Designing a minibinder against a Clostridium multidrug resistance operon repressor

The target is the multidrug resistance operon repressor from Clostridium: MENSKASVLIKLTNSIYRCTQMYVDKKLKKFNLTTGTYPYILVLKRREGINQNELSRELNVDKSLCSRTIKRLIGLNYIRMEENKEDIRAHKLYITNKAEDVMPKIVKIIQEWIHILVQGTDEQEIAISIEFLERVLKNGTIYREKYCERMKKIE

The starting binder is: MNARSERAYDRFAEETRRKKRALIREYVEAKKIGPEEKRKAKKHALRELKKLEAGAKRQAEKAEKAGDSMADFYYDLLYSIEFMIEMIAR

All structures and binding changes described here are computed predictions, not experimental observations.

The binder's L77, in helix 3, only grazes the target's E134. Is complex formation favored or disfavored by L77->Y? It is predicted to be strongly disfavored. The tyrosine rests against E134, but contact alone is no guarantee of benefit: its larger ring may crowd the site. The starting design remains the current lead.

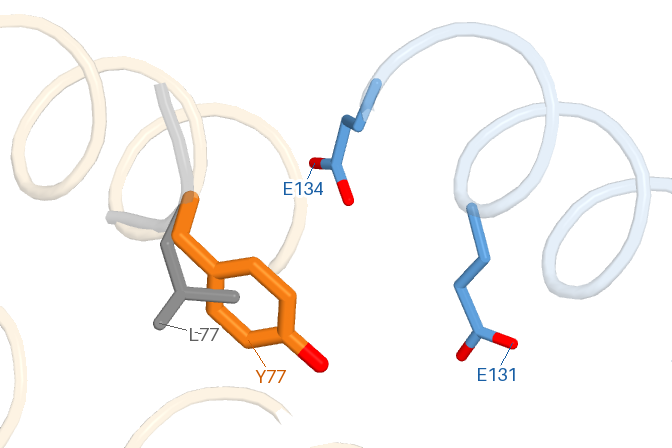
L77->Y near target E131 and E134, with the old side chain gray, the new one orange and target residues blue. Only one of the repeated predictions is pictured each time, with dashes for its possible hydrogen bonds; the text counts only contacts that most of the models share.

Binder I33, in helix 1, has no lasting target contact, while M87, in helix 3, brushes target V118, E123 and I126. What does I33->V + M87->L do to binding? It strengthens predicted binding, and this variant becomes the current lead. V33 stays clear of the target, whereas L87 settles against E123 and I126. Leucine probably suits the nonpolar I126, though neither substitution is tried alone.

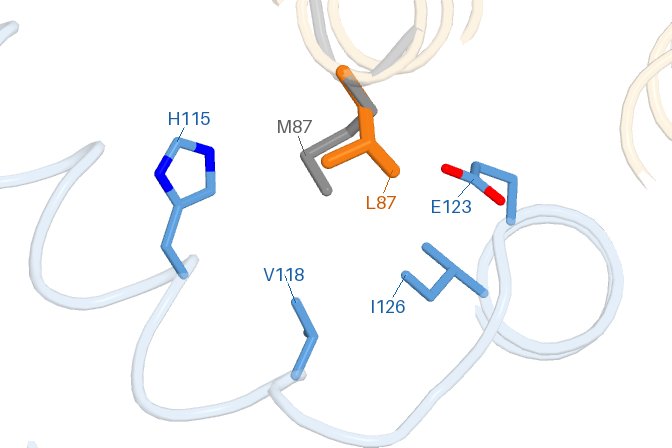
M87->L near target H115, V118, E123 and I126.

Next door, binder I88 lies just within reach of target E123. What does I88->M do to affinity? It lowers the predicted affinity. Methionine makes the same marginal contact, so the contacts do not explain the loss.

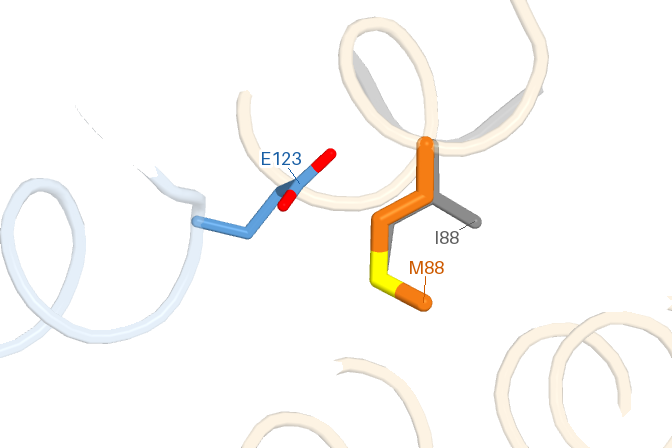
I88->M beside target E123.

Binder V28, in helix 1, leans on target E123, and E64, in helix 2, forms a salt bridge with target R47. If V28->I + E64->D were made, would binding suffer? Yes, it is predicted to. I28 spreads across target D122, E123 and Q124, but binder R25 loses Q124. D64 keeps the salt bridge while sitting near the target's negatively charged E54. Crowding or repulsion could be responsible.

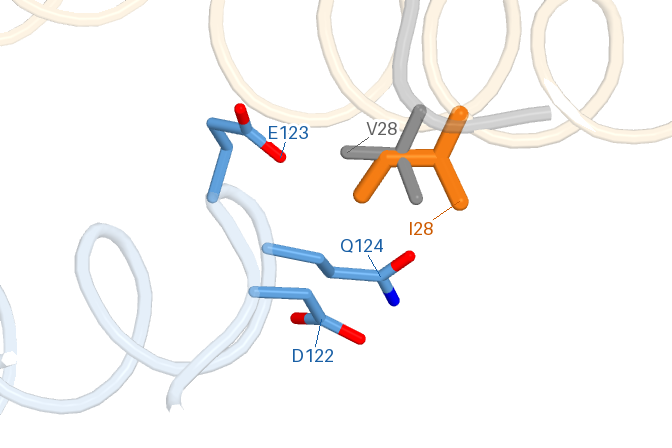
V28->I near target D122, E123 and Q124.

In helix 1, binder E6 lies against target K138 and pairs with its charge, while K31 pairs with target E123. Is complex formation favored by E6->M + K31->R? The prediction strongly disfavors it. R31 preserves its salt bridge, but M6 trades K138 for target I142. Binder F73 also loses I142, and L87 loses E123. The missing charge pair with K138 is a plausible cause, though R31 may contribute.

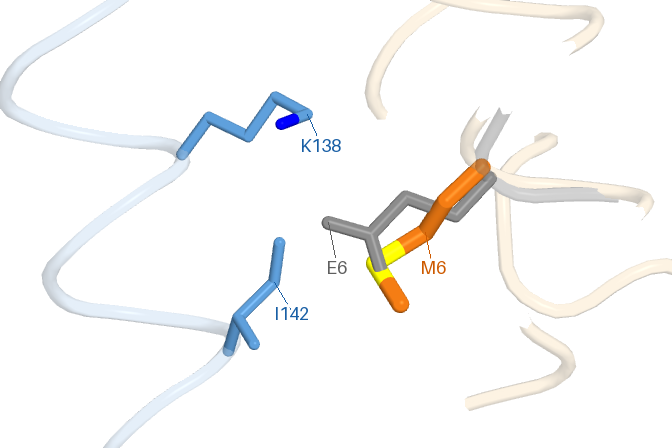
E6->M near target K138 and I142.

Binder D72, in helix 3, forms salt bridges with target R47 and R57 while pressing against target E58. How does binding respond to D72->S? It is predicted to strengthen, and the variant becomes the current lead. Serine gives up both salt bridges and still touches E58. Removing a negative charge beside that glutamate, and the cost of stripping water from it, apparently outweighs the lost attractions.

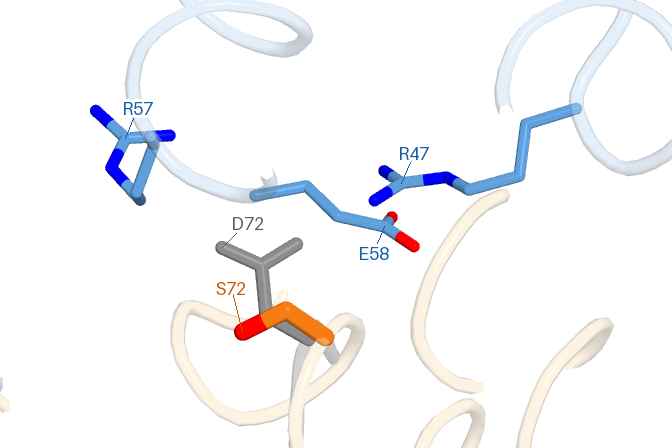
D72->S near target R47, R57 and E58.

Binder K20, in helix 1, lies along target E131 in a salt bridge, as E64 does with target R47. Where does K20->W + E64->R take affinity? Down, in the model. W20 touches and hydrogen bonds to E131 but cannot pair with its charge, and R64 puts a positive charge beside R47. Binder M84 shifts from target E123 to I130, while S72 and Y75 lose target E58 and R46, respectively. Giving up two charge pairs and adding a repulsion likely explains the decline.

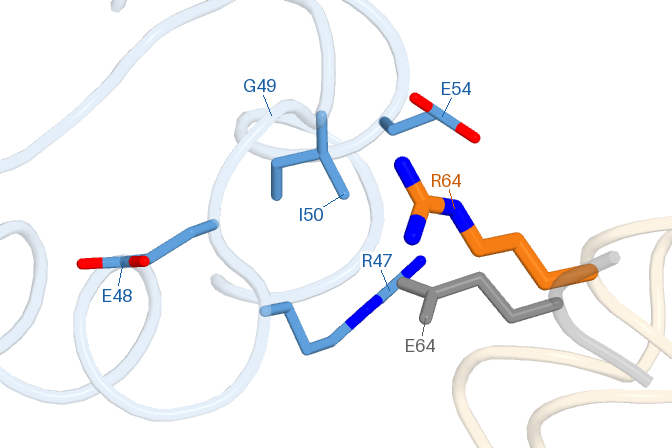
E64->R near target R47, I50 and E54.

The current lead retains the salt bridges from binder K31 to target E123 and binder E64 to target R47. Would binding suffer with K31->Q + E64->F? Yes, and the predicted loss is large. Q31 hydrogen bonds to E123, and F64 lies against target R47, I50 and E54, while binder S72 and Y75 lose the same contacts as before. Neutral contacts seem a poor exchange for these two salt bridges.

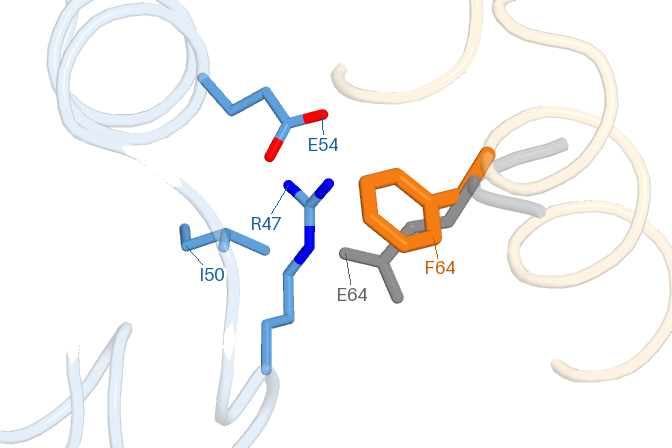
E64->F near target R47, I50 and E54.

Binder L78, in helix 3, skims target R46, and the terminal R90 touches and hydrogen bonds to target H115. Is complex formation favored or disfavored by L78->K + R90->K? Neither; the prediction is about the same, and the current lead stays. Neither lysine holds a target contact, and binder Y75 loses R46. This suggests that R90's hydrogen bond contributes little.

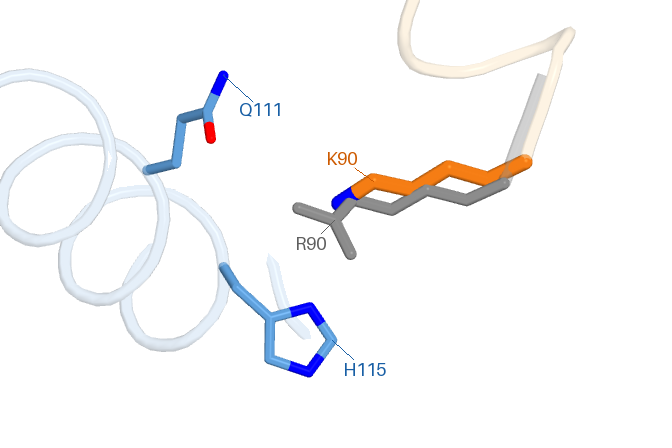
R90->K near target Q111 and H115.

Binder E86, in helix 3, hardly reaches target Q111, and R90 still holds target H115. What does E86->Y + R90->Q do to binding? It improves predicted binding, and both substitutions enter the current lead. Y86 lies against Q111 and H115 and hydrogen bonds to the histidine, which Q90 only brushes. Binder L87 loses target E123. Tyrosine offers both a broad ring and a hydroxyl, and may hold this polar patch better than a flexible terminal arginine, although the two effects cannot be separated.

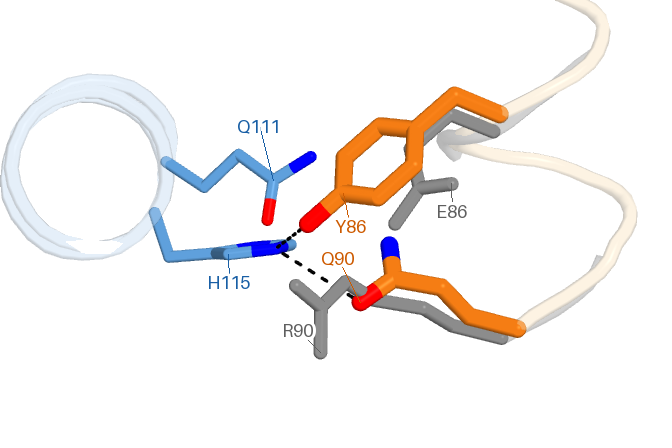
E86->Y + R90->Q near target Q111 and H115.

Binder R17, in helix 1, stretches across target E131, E134 and the like-charged R135, forming a salt bridge with E134. Binder V28 now only skirts target D122, E123 and Q124. What happens to affinity with R17->N + V28->I? The predicted affinity falls sharply. I28 makes firmer contact with all three neighbors, but the short N17 reaches only E131, and binder K20 loses its salt bridge there. The repulsion between binder R21 and R135 also disappears. Two lost charge pairs probably dominate, though I28 has now appeared in two weaker variants.

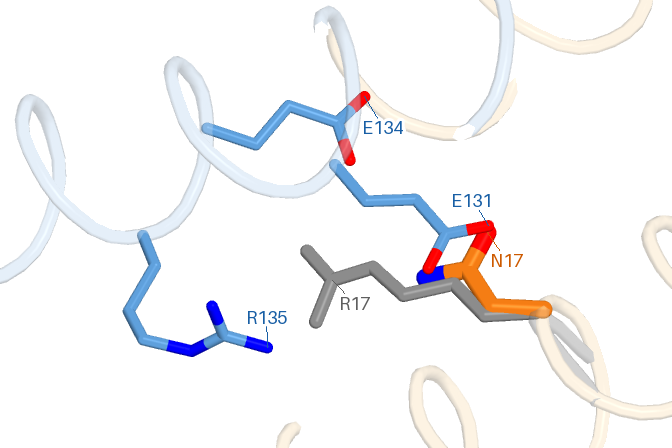
R17->N near target E131, E134 and R135.

Binder E82, in helix 3, forms a salt bridge with target R46. If E82->Q were made, would binding suffer? No, it is expected to hold roughly steady, and the current lead keeps E82. Glutamine makes no lasting target contact. Binder Y75 lets go of R46, but Y79 gains a hydrogen bond to it, which may compensate.

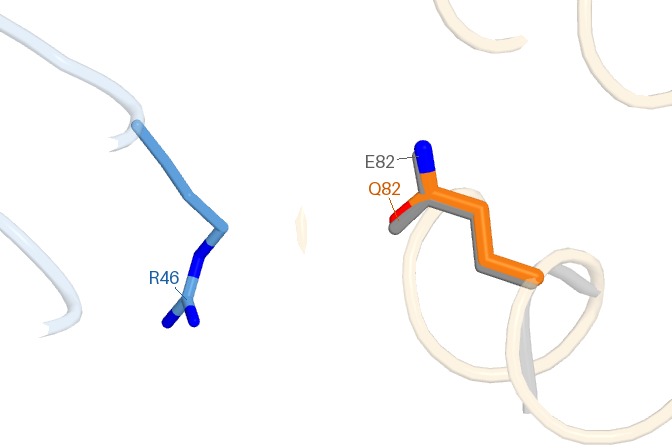
E82->Q beside target R46.

In helix 3, binder F73 rests on target K138 and T141, and L87 on target I126. Is complex formation favored by F73->Y + L87->P? It is heavily disfavored in the model. Y73 touches K138 and target I142 and hydrogen bonds to T141, and binder M1 gains a backbone hydrogen bond to target E149. However, P87 loses I126, binder Y86 loses target H115, and binder M70 loses K138. Proline cannot donate a backbone hydrogen bond and probably distorts the end of the helix, so Y73 cannot be judged separately.

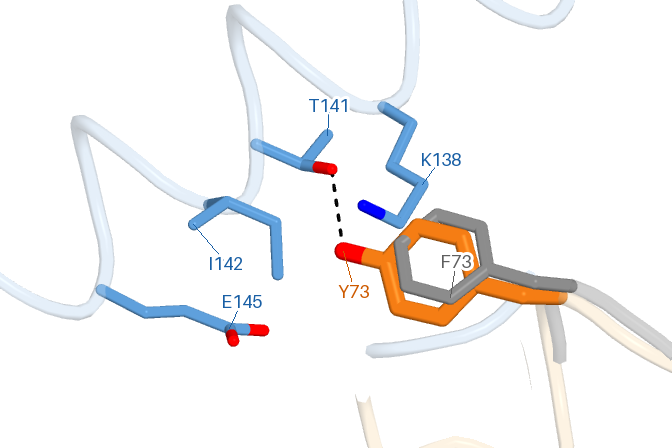
F73->Y near target K138, T141, I142 and E145.

Also in helix 3, binder Y75 covers target R46 and R47, while M84 contacts target E123 and A127. What does Y75->H + M84->L do to binding? It weakens predicted binding. H75 touches and hydrogen bonds to R47 but no longer reaches R46, L84 keeps only A127, and binder R25 loses target Q124. Both replacements are shorter and may cover too little surface.

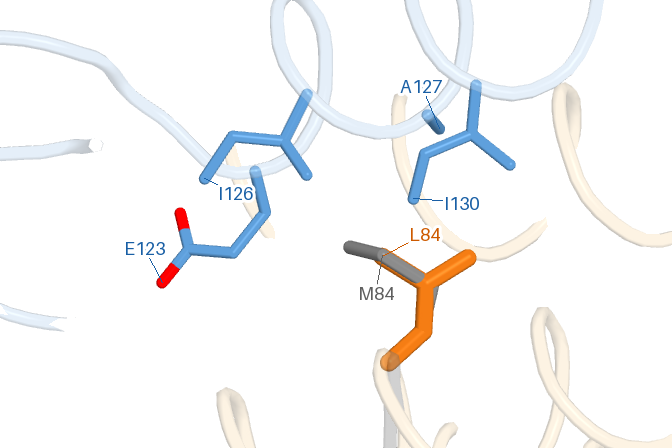
M84->L near target E123, I126, A127 and I130.

Binder E64 still pairs with target R47, and I88 still grazes target E123. What does E64->F + I88->A do to affinity? It lowers the computed affinity. F64 again exchanges the salt bridge for contact with target R47, I50 and E54, and A88 has no steady target partner. Binder Y27, S72 and Y75 lose target E123, E58 and R46, respectively. The lost charge pair may matter, but position 88 was also sensitive on its own.

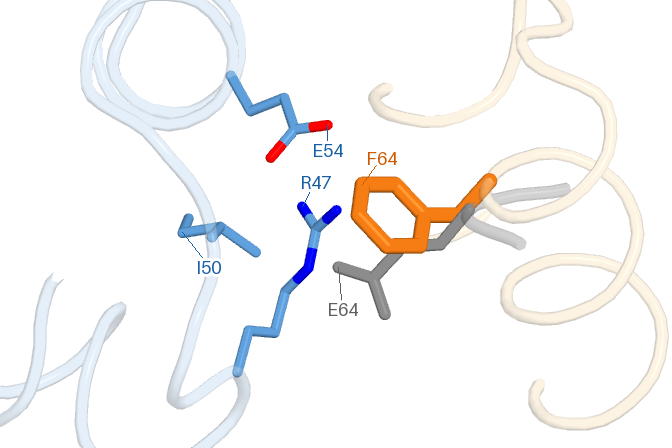
E64->F near target R47, I50 and E54.

The best design carries I33->V + D72->S + E86->Y + M87->L + R90->Q. It has a confidently modelled interface and is predicted to bind far better than the start. Its sequence is: MNARSERAYDRFAEETRRKKRALIREYVEAKKVGPEEKRKAKKHALRELKKLEAGAKRQAEKAEKAGDSMASFYYDLLYSIEFMIYLIAQ

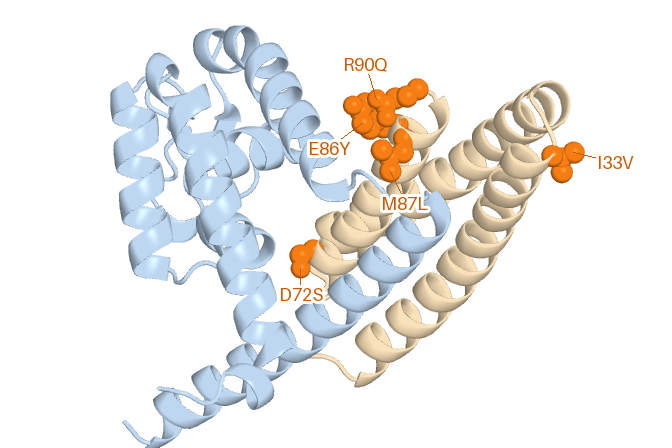
The whole final complex, with the target pale blue, the binder pale orange and side chains that differ from the start as orange spheres.

Against this target, the predictions favor complementary charges along binder helix 1: acidic E6 and D10 facing target K138, and long, basic R17, K20, R21 and K31 facing target E134, E131 and E123. They also favor keeping binder E64 opposite target R47, although it was only ever replaced alongside another residue.

On helix 3, they favor small, neutral S72 beside target E58, and Y86 against target Q111 and H115 in combination with Q90. Aromatic F73 covers target K138 and T141, and Y75 and Y79 lie around target R46. Nonpolar F83, M84 and L87 meet target I114, I130, A127 and I126. Binder L77 and I88 are best kept despite their faint contacts, while positions 78, 82 and 90 appear more tolerant.

The predictions argue against an acid at binder position 72, tyrosine at 77, proline within helix 3, and trading the charge pairs of helices 1 and 2 for bulk or neutral hydrogen bonds.